Designing a minibinder against TusB

The target was TusB, a subunit of a sulfurtransferase complex from Dictyoglomus. The binding site spanned several of its helices and the strand at its C-terminus, combining hydrophobic surface with a number of acidic side chains.

Target sequence: MALIVIKKSPVENISKRMWEITKPGDVIILVQDGIFWAINEKSKEYLKDGVSVYTLKEDLEARGYREEDSIYSCIDYNGWVELIEKNELIIS

Starting binder, 66 residues: QSFHVASKREMLRMVMRRVRAALKNAPPASGAYHRRTIERLEDILARAARASRASRRSARSDDDHQ

Modelled complex:
């Protein structure tokens, strides 16, 4: 199971590729411009069964959004640390 | 275009840098969360360092320089 750190917005091909390489049991964290995946309902078209998605609250708020604007669960820095600890493989 | 396997330690250090930056910008009354998170990160990194040293001591027959 891998932690997939997505830093780029949906307009970037590399970012779409990162969604496409996910497998059941993988976890996505959306950070930096990756949070733009969380305010676009079309991102659900990329989401595979068994993949969990989290949005970093701090990056979402830094870009002028509120937690309620995110279609995925929000976590803070502590939550990000927990994901890093739980996953032996990290892809970024 | 490529992805890469990230080092867990490097990722934790990057998060710690971000939390330290956030602490600098926080109002004085609101920094407790950031300080606790930094302490947790330091603890995790210290445990990883100790475990690595302990593993090397267990493999005492590795004497490449002697």
């Amino acid at each position: 199971m891998a932690l997939i750190v997505i830093k780029k917005s949906p307009v970037e091909n590399i970012s779409k590729r990162m969604w496409e390489i996910t497998k059941p049991g993988d976890v996505i964290i959306l950070v930096q411009d990756g949070i733009f995946w969380a305010i676009n309902e079309k991102s659900k078209e990329y989401l595979k069964d068994g993949v969990s998605v989290y949005t970093l609250k701090e990056d979402l708020e830094a870009r002028g959004y509120r937690e309620e604007d995110s279609i995925y669960s929000c976590i803070d820095y502590n939550g990000w640390v927990e994901l890093i600890e739980k996953n032996e493989l990290i892809i970024s | 275009q490529s992805f890469h396997v990230a080092s867990k330690r490097e990722m934790l250090r990057m998060v710690m840098r971000r939390v330290r930056a956030a602490l600098k910008n926080a109002p004085p009354a609101s920094g407790a969360y950031h300080r606790r998170t930094i302490e947790r990160l330091e603890d995790i990194l210290a445990r990883a360092a100790r475990a690595s040293r302990a593993s090397r001591r267990s493999a005492r027959s590795d004497d490449d320089h002697q």

At the start, the binder's N-terminal loop ran alongside the target's last strand. Its first helix lay against target Tyr77, Trp80 and Ile84, and its second reached from target Asp76 to Glu85. All structures and outcomes here were predicted by a model rather than measured, and real binding may differ. Each design was compared with the parent sequence, meaning the best one found up to that point.

1. The binder changes Tyr33Trp and Ile44Thr were made together, and predicted affinity decreased sharply. In the second helix, Tyr33 had hydrogen-bonded to target Asp76 and the backbone of Tyr77 and Asn78, whereas tryptophan only rested against Asp76 and Tyr77. Thr44 kept isoleucine's contact with target Glu85 and added a hydrogen bond to it. This design alone could not show which change was costly, and neither was kept.

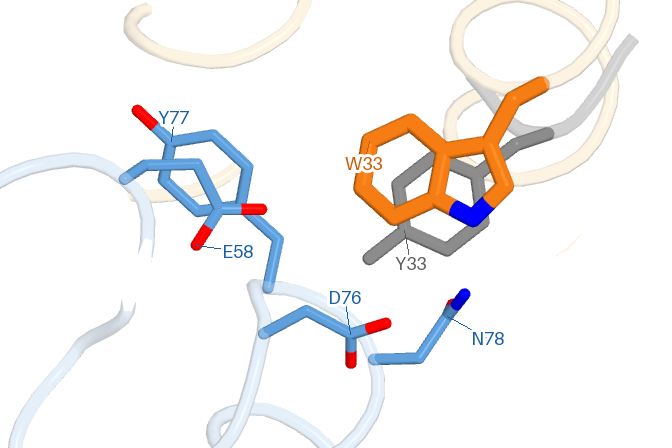
Tyr33Trp is shown near target Asp76, Tyr77 and Asn78, with the old side chain gray, the new one orange and target residues blue. In every panel, a dashed line is a polar contact in that particular model; a bond that most other predictions lack is treated as absent in the text.

2. With Tyr33Trp alone, the binder was predicted to bind more weakly. The tyrosine's hydrogen bonds again gave way to packing, and binder Lys8 lost its salt bridge to target Glu88. The bulky indole may have suited this polar edge poorly, and it was discarded. The milder decline suggested that Ile44Thr had added to the loss in design 1, despite its new hydrogen bond.

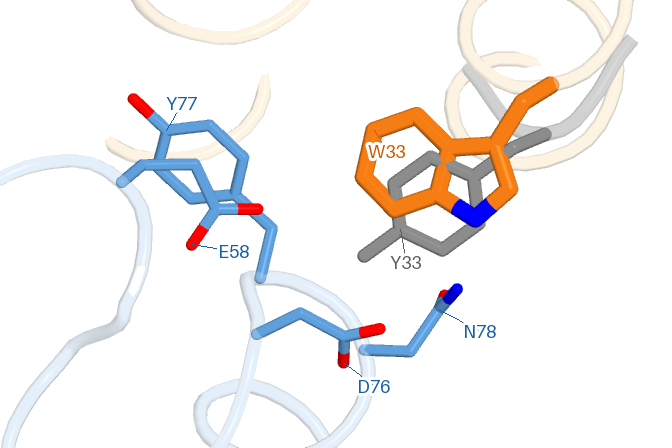
Tyr33Trp is shown with target Glu58, Asp76, Tyr77 and Asn78.

3. Combining Arg18Asn with Arg40Tyr decreased predicted affinity. In the first helix, Arg18 had formed a salt bridge with target Asp59 and lain against Tyr77, while the shorter asparagine touched Trp80 instead. In the second, Tyr40 met target Val81 but gave up arginine's hydrogen bond to Asn78 and salt bridge to Glu85. Either set of losses could have been responsible, and the parent sequence stood.

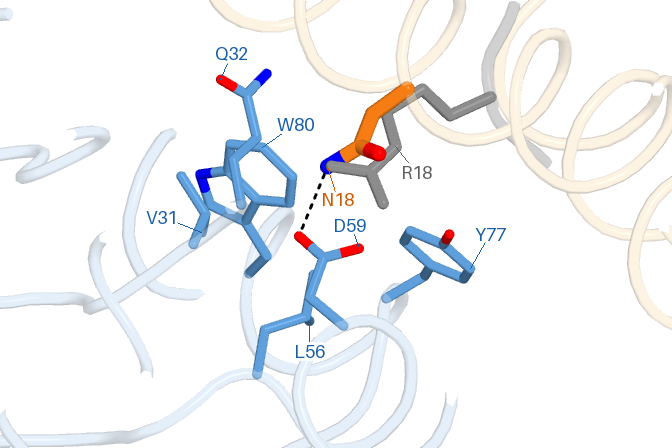
Arg18Asn is shown with target residues including Asp59, Tyr77 and Trp80.

4. The Tyr33Arg design was predicted to bind more tightly and became the parent sequence. Arginine only grazed target Asp76, so the tyrosine's hydrogen bonds were evidently dispensable. Nearby, binder Thr37 gained contact with target Tyr77, and binder Arg40 with target Val81. A flexible, positive side chain may have suited the acidic surroundings, although its own sparse contacts did not explain the gain.

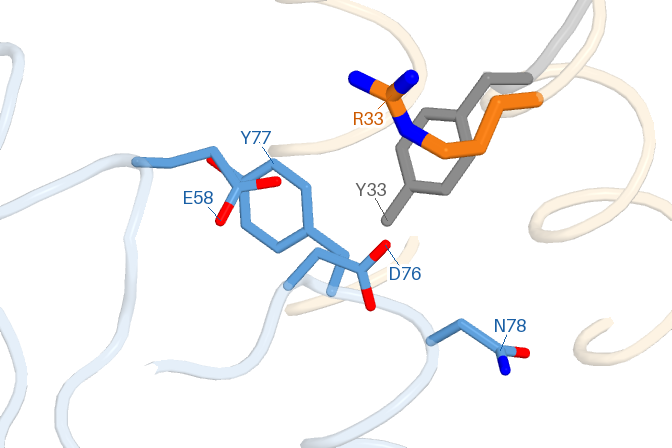
Tyr33Arg is shown with target Glu58, Asp76, Tyr77 and Asn78.

5. His4Asn left predicted affinity about the same. This loop position held target Ser92 through a hydrogen bond between the two backbones, which asparagine made just as histidine had. The change was not adopted.

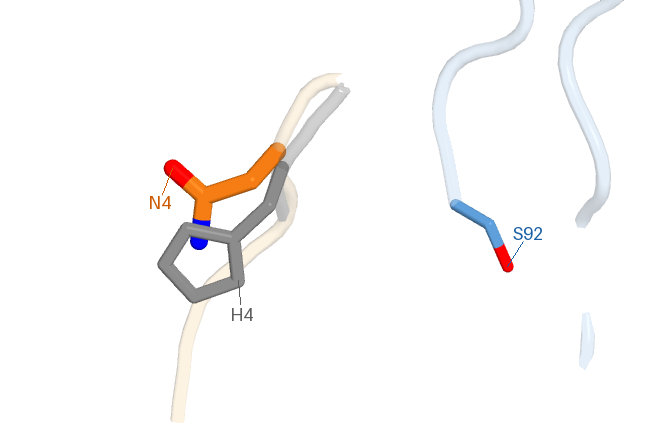
His4Asn is shown beside target Ser92.

6. A design carrying Arg18Gly and Thr37Ala was predicted to bind much more weakly. Gly18 made a backbone hydrogen bond to target Tyr77, but had no side chain to cover that ring or pair with Asp59. Ala37 lost threonine's contact with the same tyrosine, and binder Ala6 and Lys8 stopped packing against target Ile90. Uncovering Tyr77 from both helices was a plausible cause, perhaps compounded by glycine's tendency to destabilize a helix. Both changes were dropped.

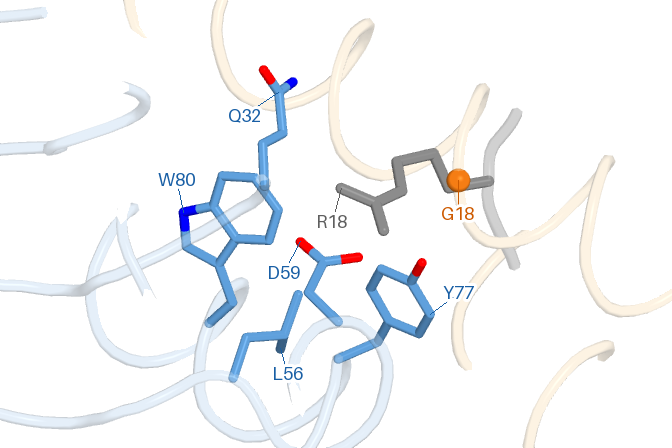
Arg18Gly is shown with target residues including Asp59, Tyr77 and Trp80.

7. When Arg33Lys was paired with Leu41Tyr, predicted affinity decreased greatly. Lys33 kept the positive charge but made no lasting target contact. Position 41, also in the second helix, switched from target Val81 to Tyr77, and binder Lys8 lost its hydrogen bonds to the backbone of target Ile84 and Asn87. The larger ring may have forced the binder into a different position, though the two effects were not separated. The parent sequence was retained.

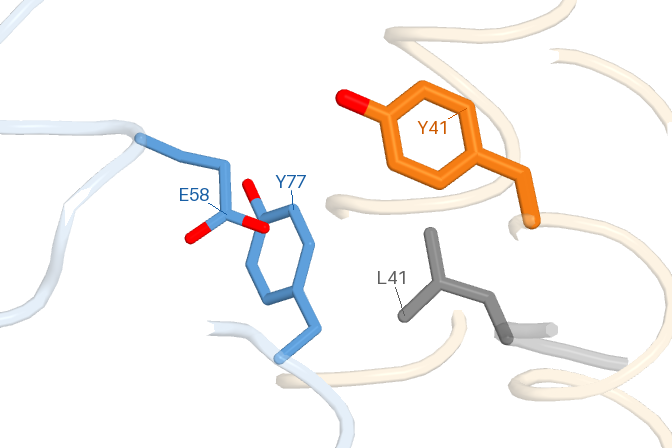
Leu41Tyr is shown near target Glu58 and Tyr77, with the old binder superimposed on the new pose.

8. The His4Glu design was predicted to bind about as tightly as the parent sequence and was set aside. The main-chain hydrogen bond to target Ser92 persisted, and a negative charge here seemed to matter little.

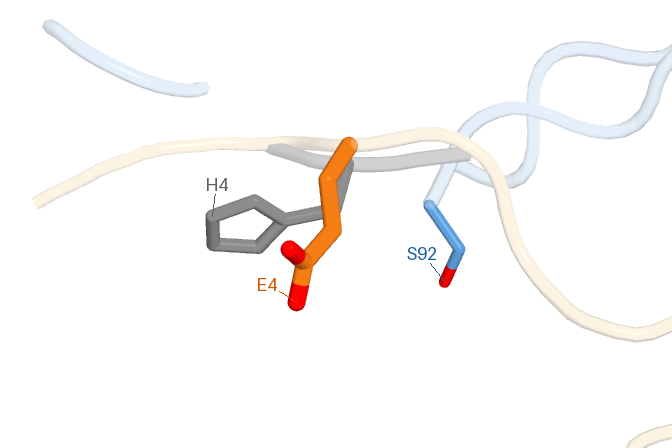
His4Glu is shown beside target Ser92.

9. His4Asn together with Val19Pro brought a large decrease in predicted affinity, and the pair was rejected. The binder could not be placed reliably, so its new contacts were unknown. Because His4Asn alone had been neutral, proline was the likely cause. Val19 had rested against target Tyr77 from within the first helix, where proline, lacking a backbone amide hydrogen, would be expected to disrupt the helical hydrogen bonds.

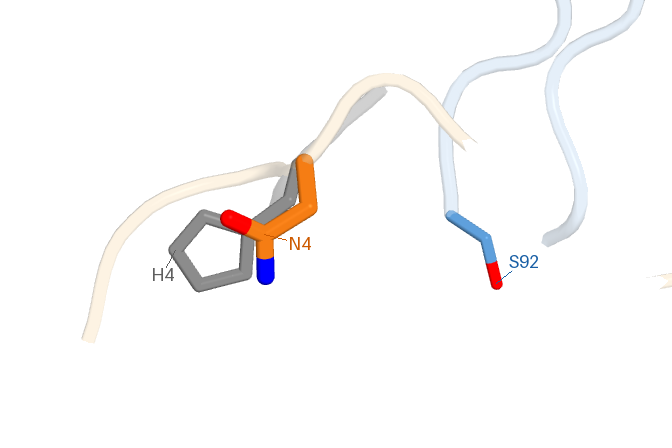
His4Asn is shown with target Ser92.

10. With Val19Thr and His34Tyr, predicted affinity increased, and both changes entered the parent sequence. Threonine, similar to valine in shape, preserved the contact with target Tyr77. In the second helix, His34 had only brushed that residue, whereas Tyr34 lay against both target Tyr77 and Glu58 and hydrogen-bonded to the glutamate. Binder Thr37 also gained contact with target Asn78. The longer reach of Tyr34 offered a plausible explanation, but neither change was tested alone.

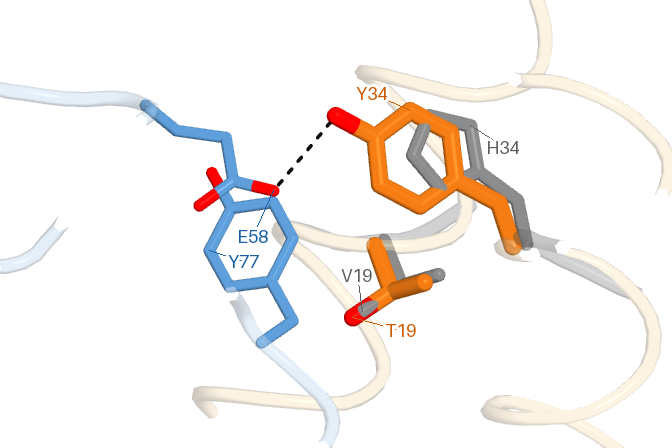
His34Tyr and Val19Thr are shown with target Glu58 and Tyr77.

11. The design with Met11Ile and Ile44Leu was predicted to bind more weakly. From the first helix, Met11 had reached into a hydrophobic pocket formed by target Val5, Trp80, Ile84 and Ile90. The shorter, branched isoleucine touched only Ile84. Leu44 preserved the contact with target Glu85, so poorer filling of the pocket seemed the likelier cause, though it was not isolated. Neither change was carried forward.

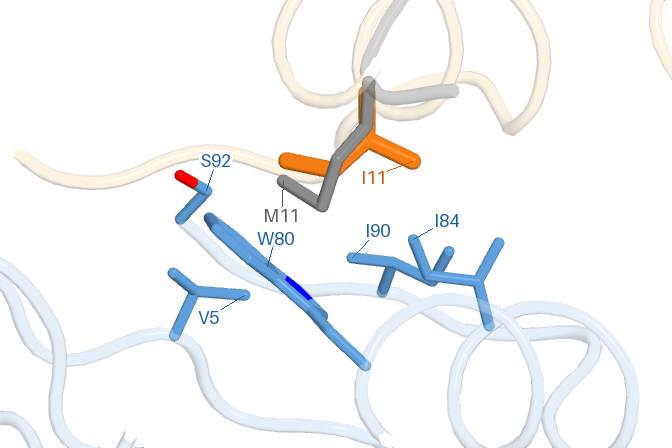
Met11Ile is shown among target Val5, Trp80, Ile84 and Ile90.

12. His4Met made no appreciable difference to predicted affinity. Like the polar replacements before it, methionine simply maintained the backbone link to target Ser92, and histidine stayed in the parent sequence.

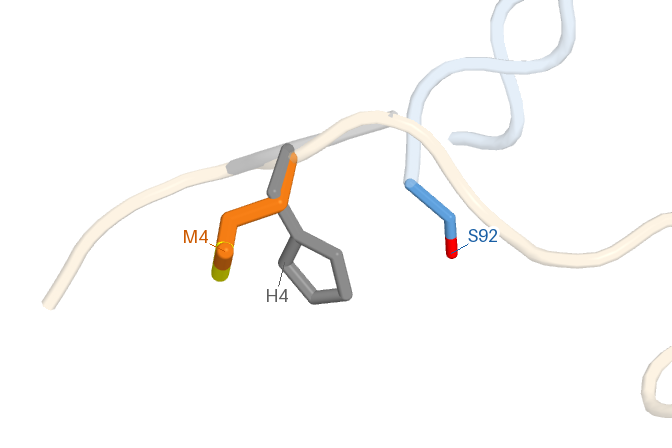
His4Met is shown beside target Ser92.

13. After Phe3Met and Arg18Tyr, predicted affinity was essentially unchanged. In the loop, Met3 kept phenylalanine's contacts with target Arg17, Met18, Ile21 and Ile91 but lost Ile14. Binder Tyr18 gave up the salt bridge to target Asp59 and the hydrogen bond to Tyr77, while lying against both Tyr77 and Trp80. A large side chain covering these rings might therefore substitute for the charged one, unless the two changes offset each other. The pair was not kept.

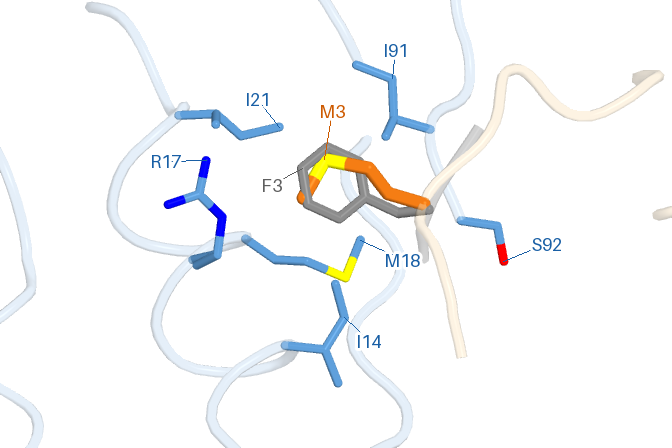
Phe3Met is shown among target Ile14, Arg17, Met18, Ile21 and Ile91.

14. Phe3Leu gave a design predicted to bind about as well as the parent sequence. Leucine still met target Ile14, Met18 and Ile21, though no longer Arg17 or Ile91. This largely hydrophobic patch apparently did not require an aromatic ring, but without a gain Phe3 remained.

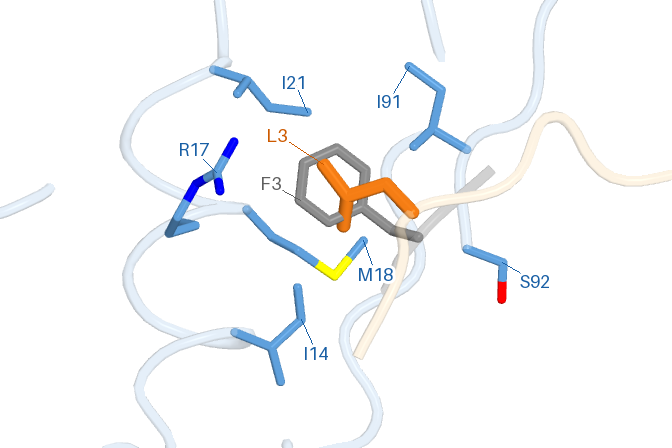
Phe3Leu is shown among target Ile14, Arg17, Met18, Ile21 and Ile91.

15. His4Met and Ala22Ser together left predicted affinity roughly level. Met4 again kept the backbone bond to target Ser92. In the first helix, Ser22 turned alanine's glancing contact with target Tyr77 into packing and a hydrogen bond, but binder Arg18 lost its own hydrogen bond to that tyrosine. One bond may simply have replaced the other, and the parent sequence stood.

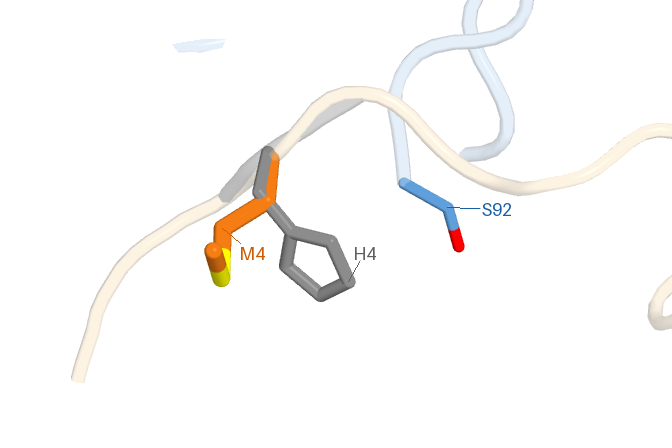
His4Met is shown with target Ser92.

16. With Ala6Ile, predicted affinity held about steady. Both residues paired with the backbone of target Ile90 and packed against it, and binder Lys8 gained packing with target Glu88. The larger loop side chain found no new partner and was not adopted.

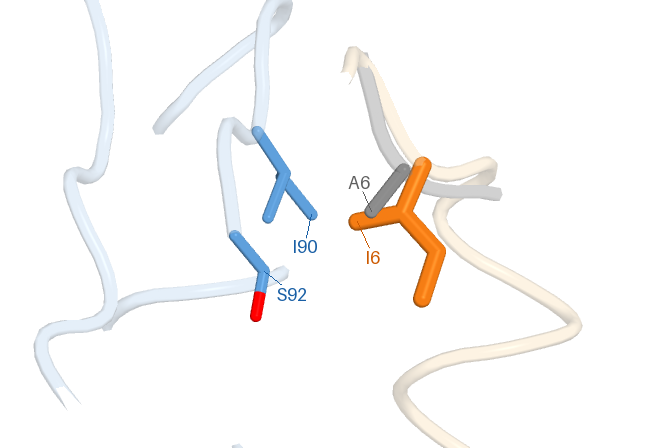
Ala6Ile is shown beside target Ile90 and Ser92.

The best sequence overall was design 10, which carried Val19Thr, Tyr33Arg and His34Tyr. It was predicted to bind more tightly than the starting binder, and its interface was modelled with confidence. In this complex, binder Arg33 formed a salt bridge with target Asp76, although it also lay near the like charge of target Lys57.

Final sequence: QSFHVASKREMLRMVMRRTRAALKNAPPASGARYRRTIERLEDILARAARASRASRRSARSDDDHQ

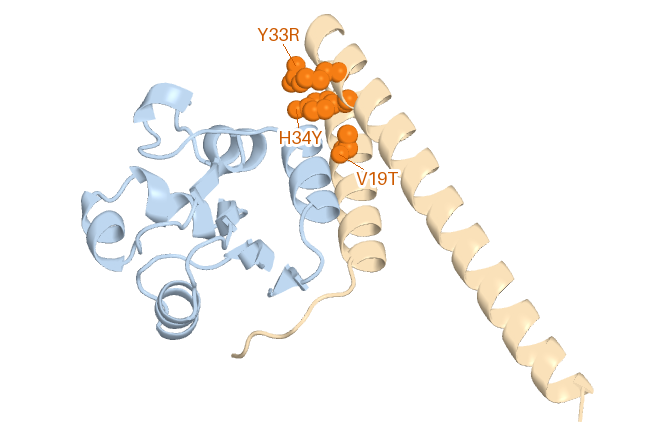
The whole final complex is shown with the target pale blue, the binder pale orange and the side chains changed from the start as orange spheres.

Taken together, the predictions favored a binder whose loop paired with target Ile90 and Ser92 through the backbone at positions 6 and 4, where the side chains tried mattered little. Position 3 accepted phenylalanine, leucine or methionine. In the first helix, the favored designs kept a long, flexible methionine at 11 in the hydrophobic pocket and a large residue, arginine or possibly tyrosine, at 18. Binder Val15, Thr19, Tyr34 and Thr37 helped surround target Tyr77, with Tyr34 also reaching target Glu58. Arginines at binder positions 33 and 40 faced the target's acidic residues, while aliphatic side chains at 41 and 44 met target Val81 and Glu85.

The predictions disfavored tryptophan at binder position 33. On the less certain evidence of paired changes, they also argued against glycine or proline in the first helix, short side chains at 18, isoleucine at 11, tyrosine at 40 or 41, and threonine at 44.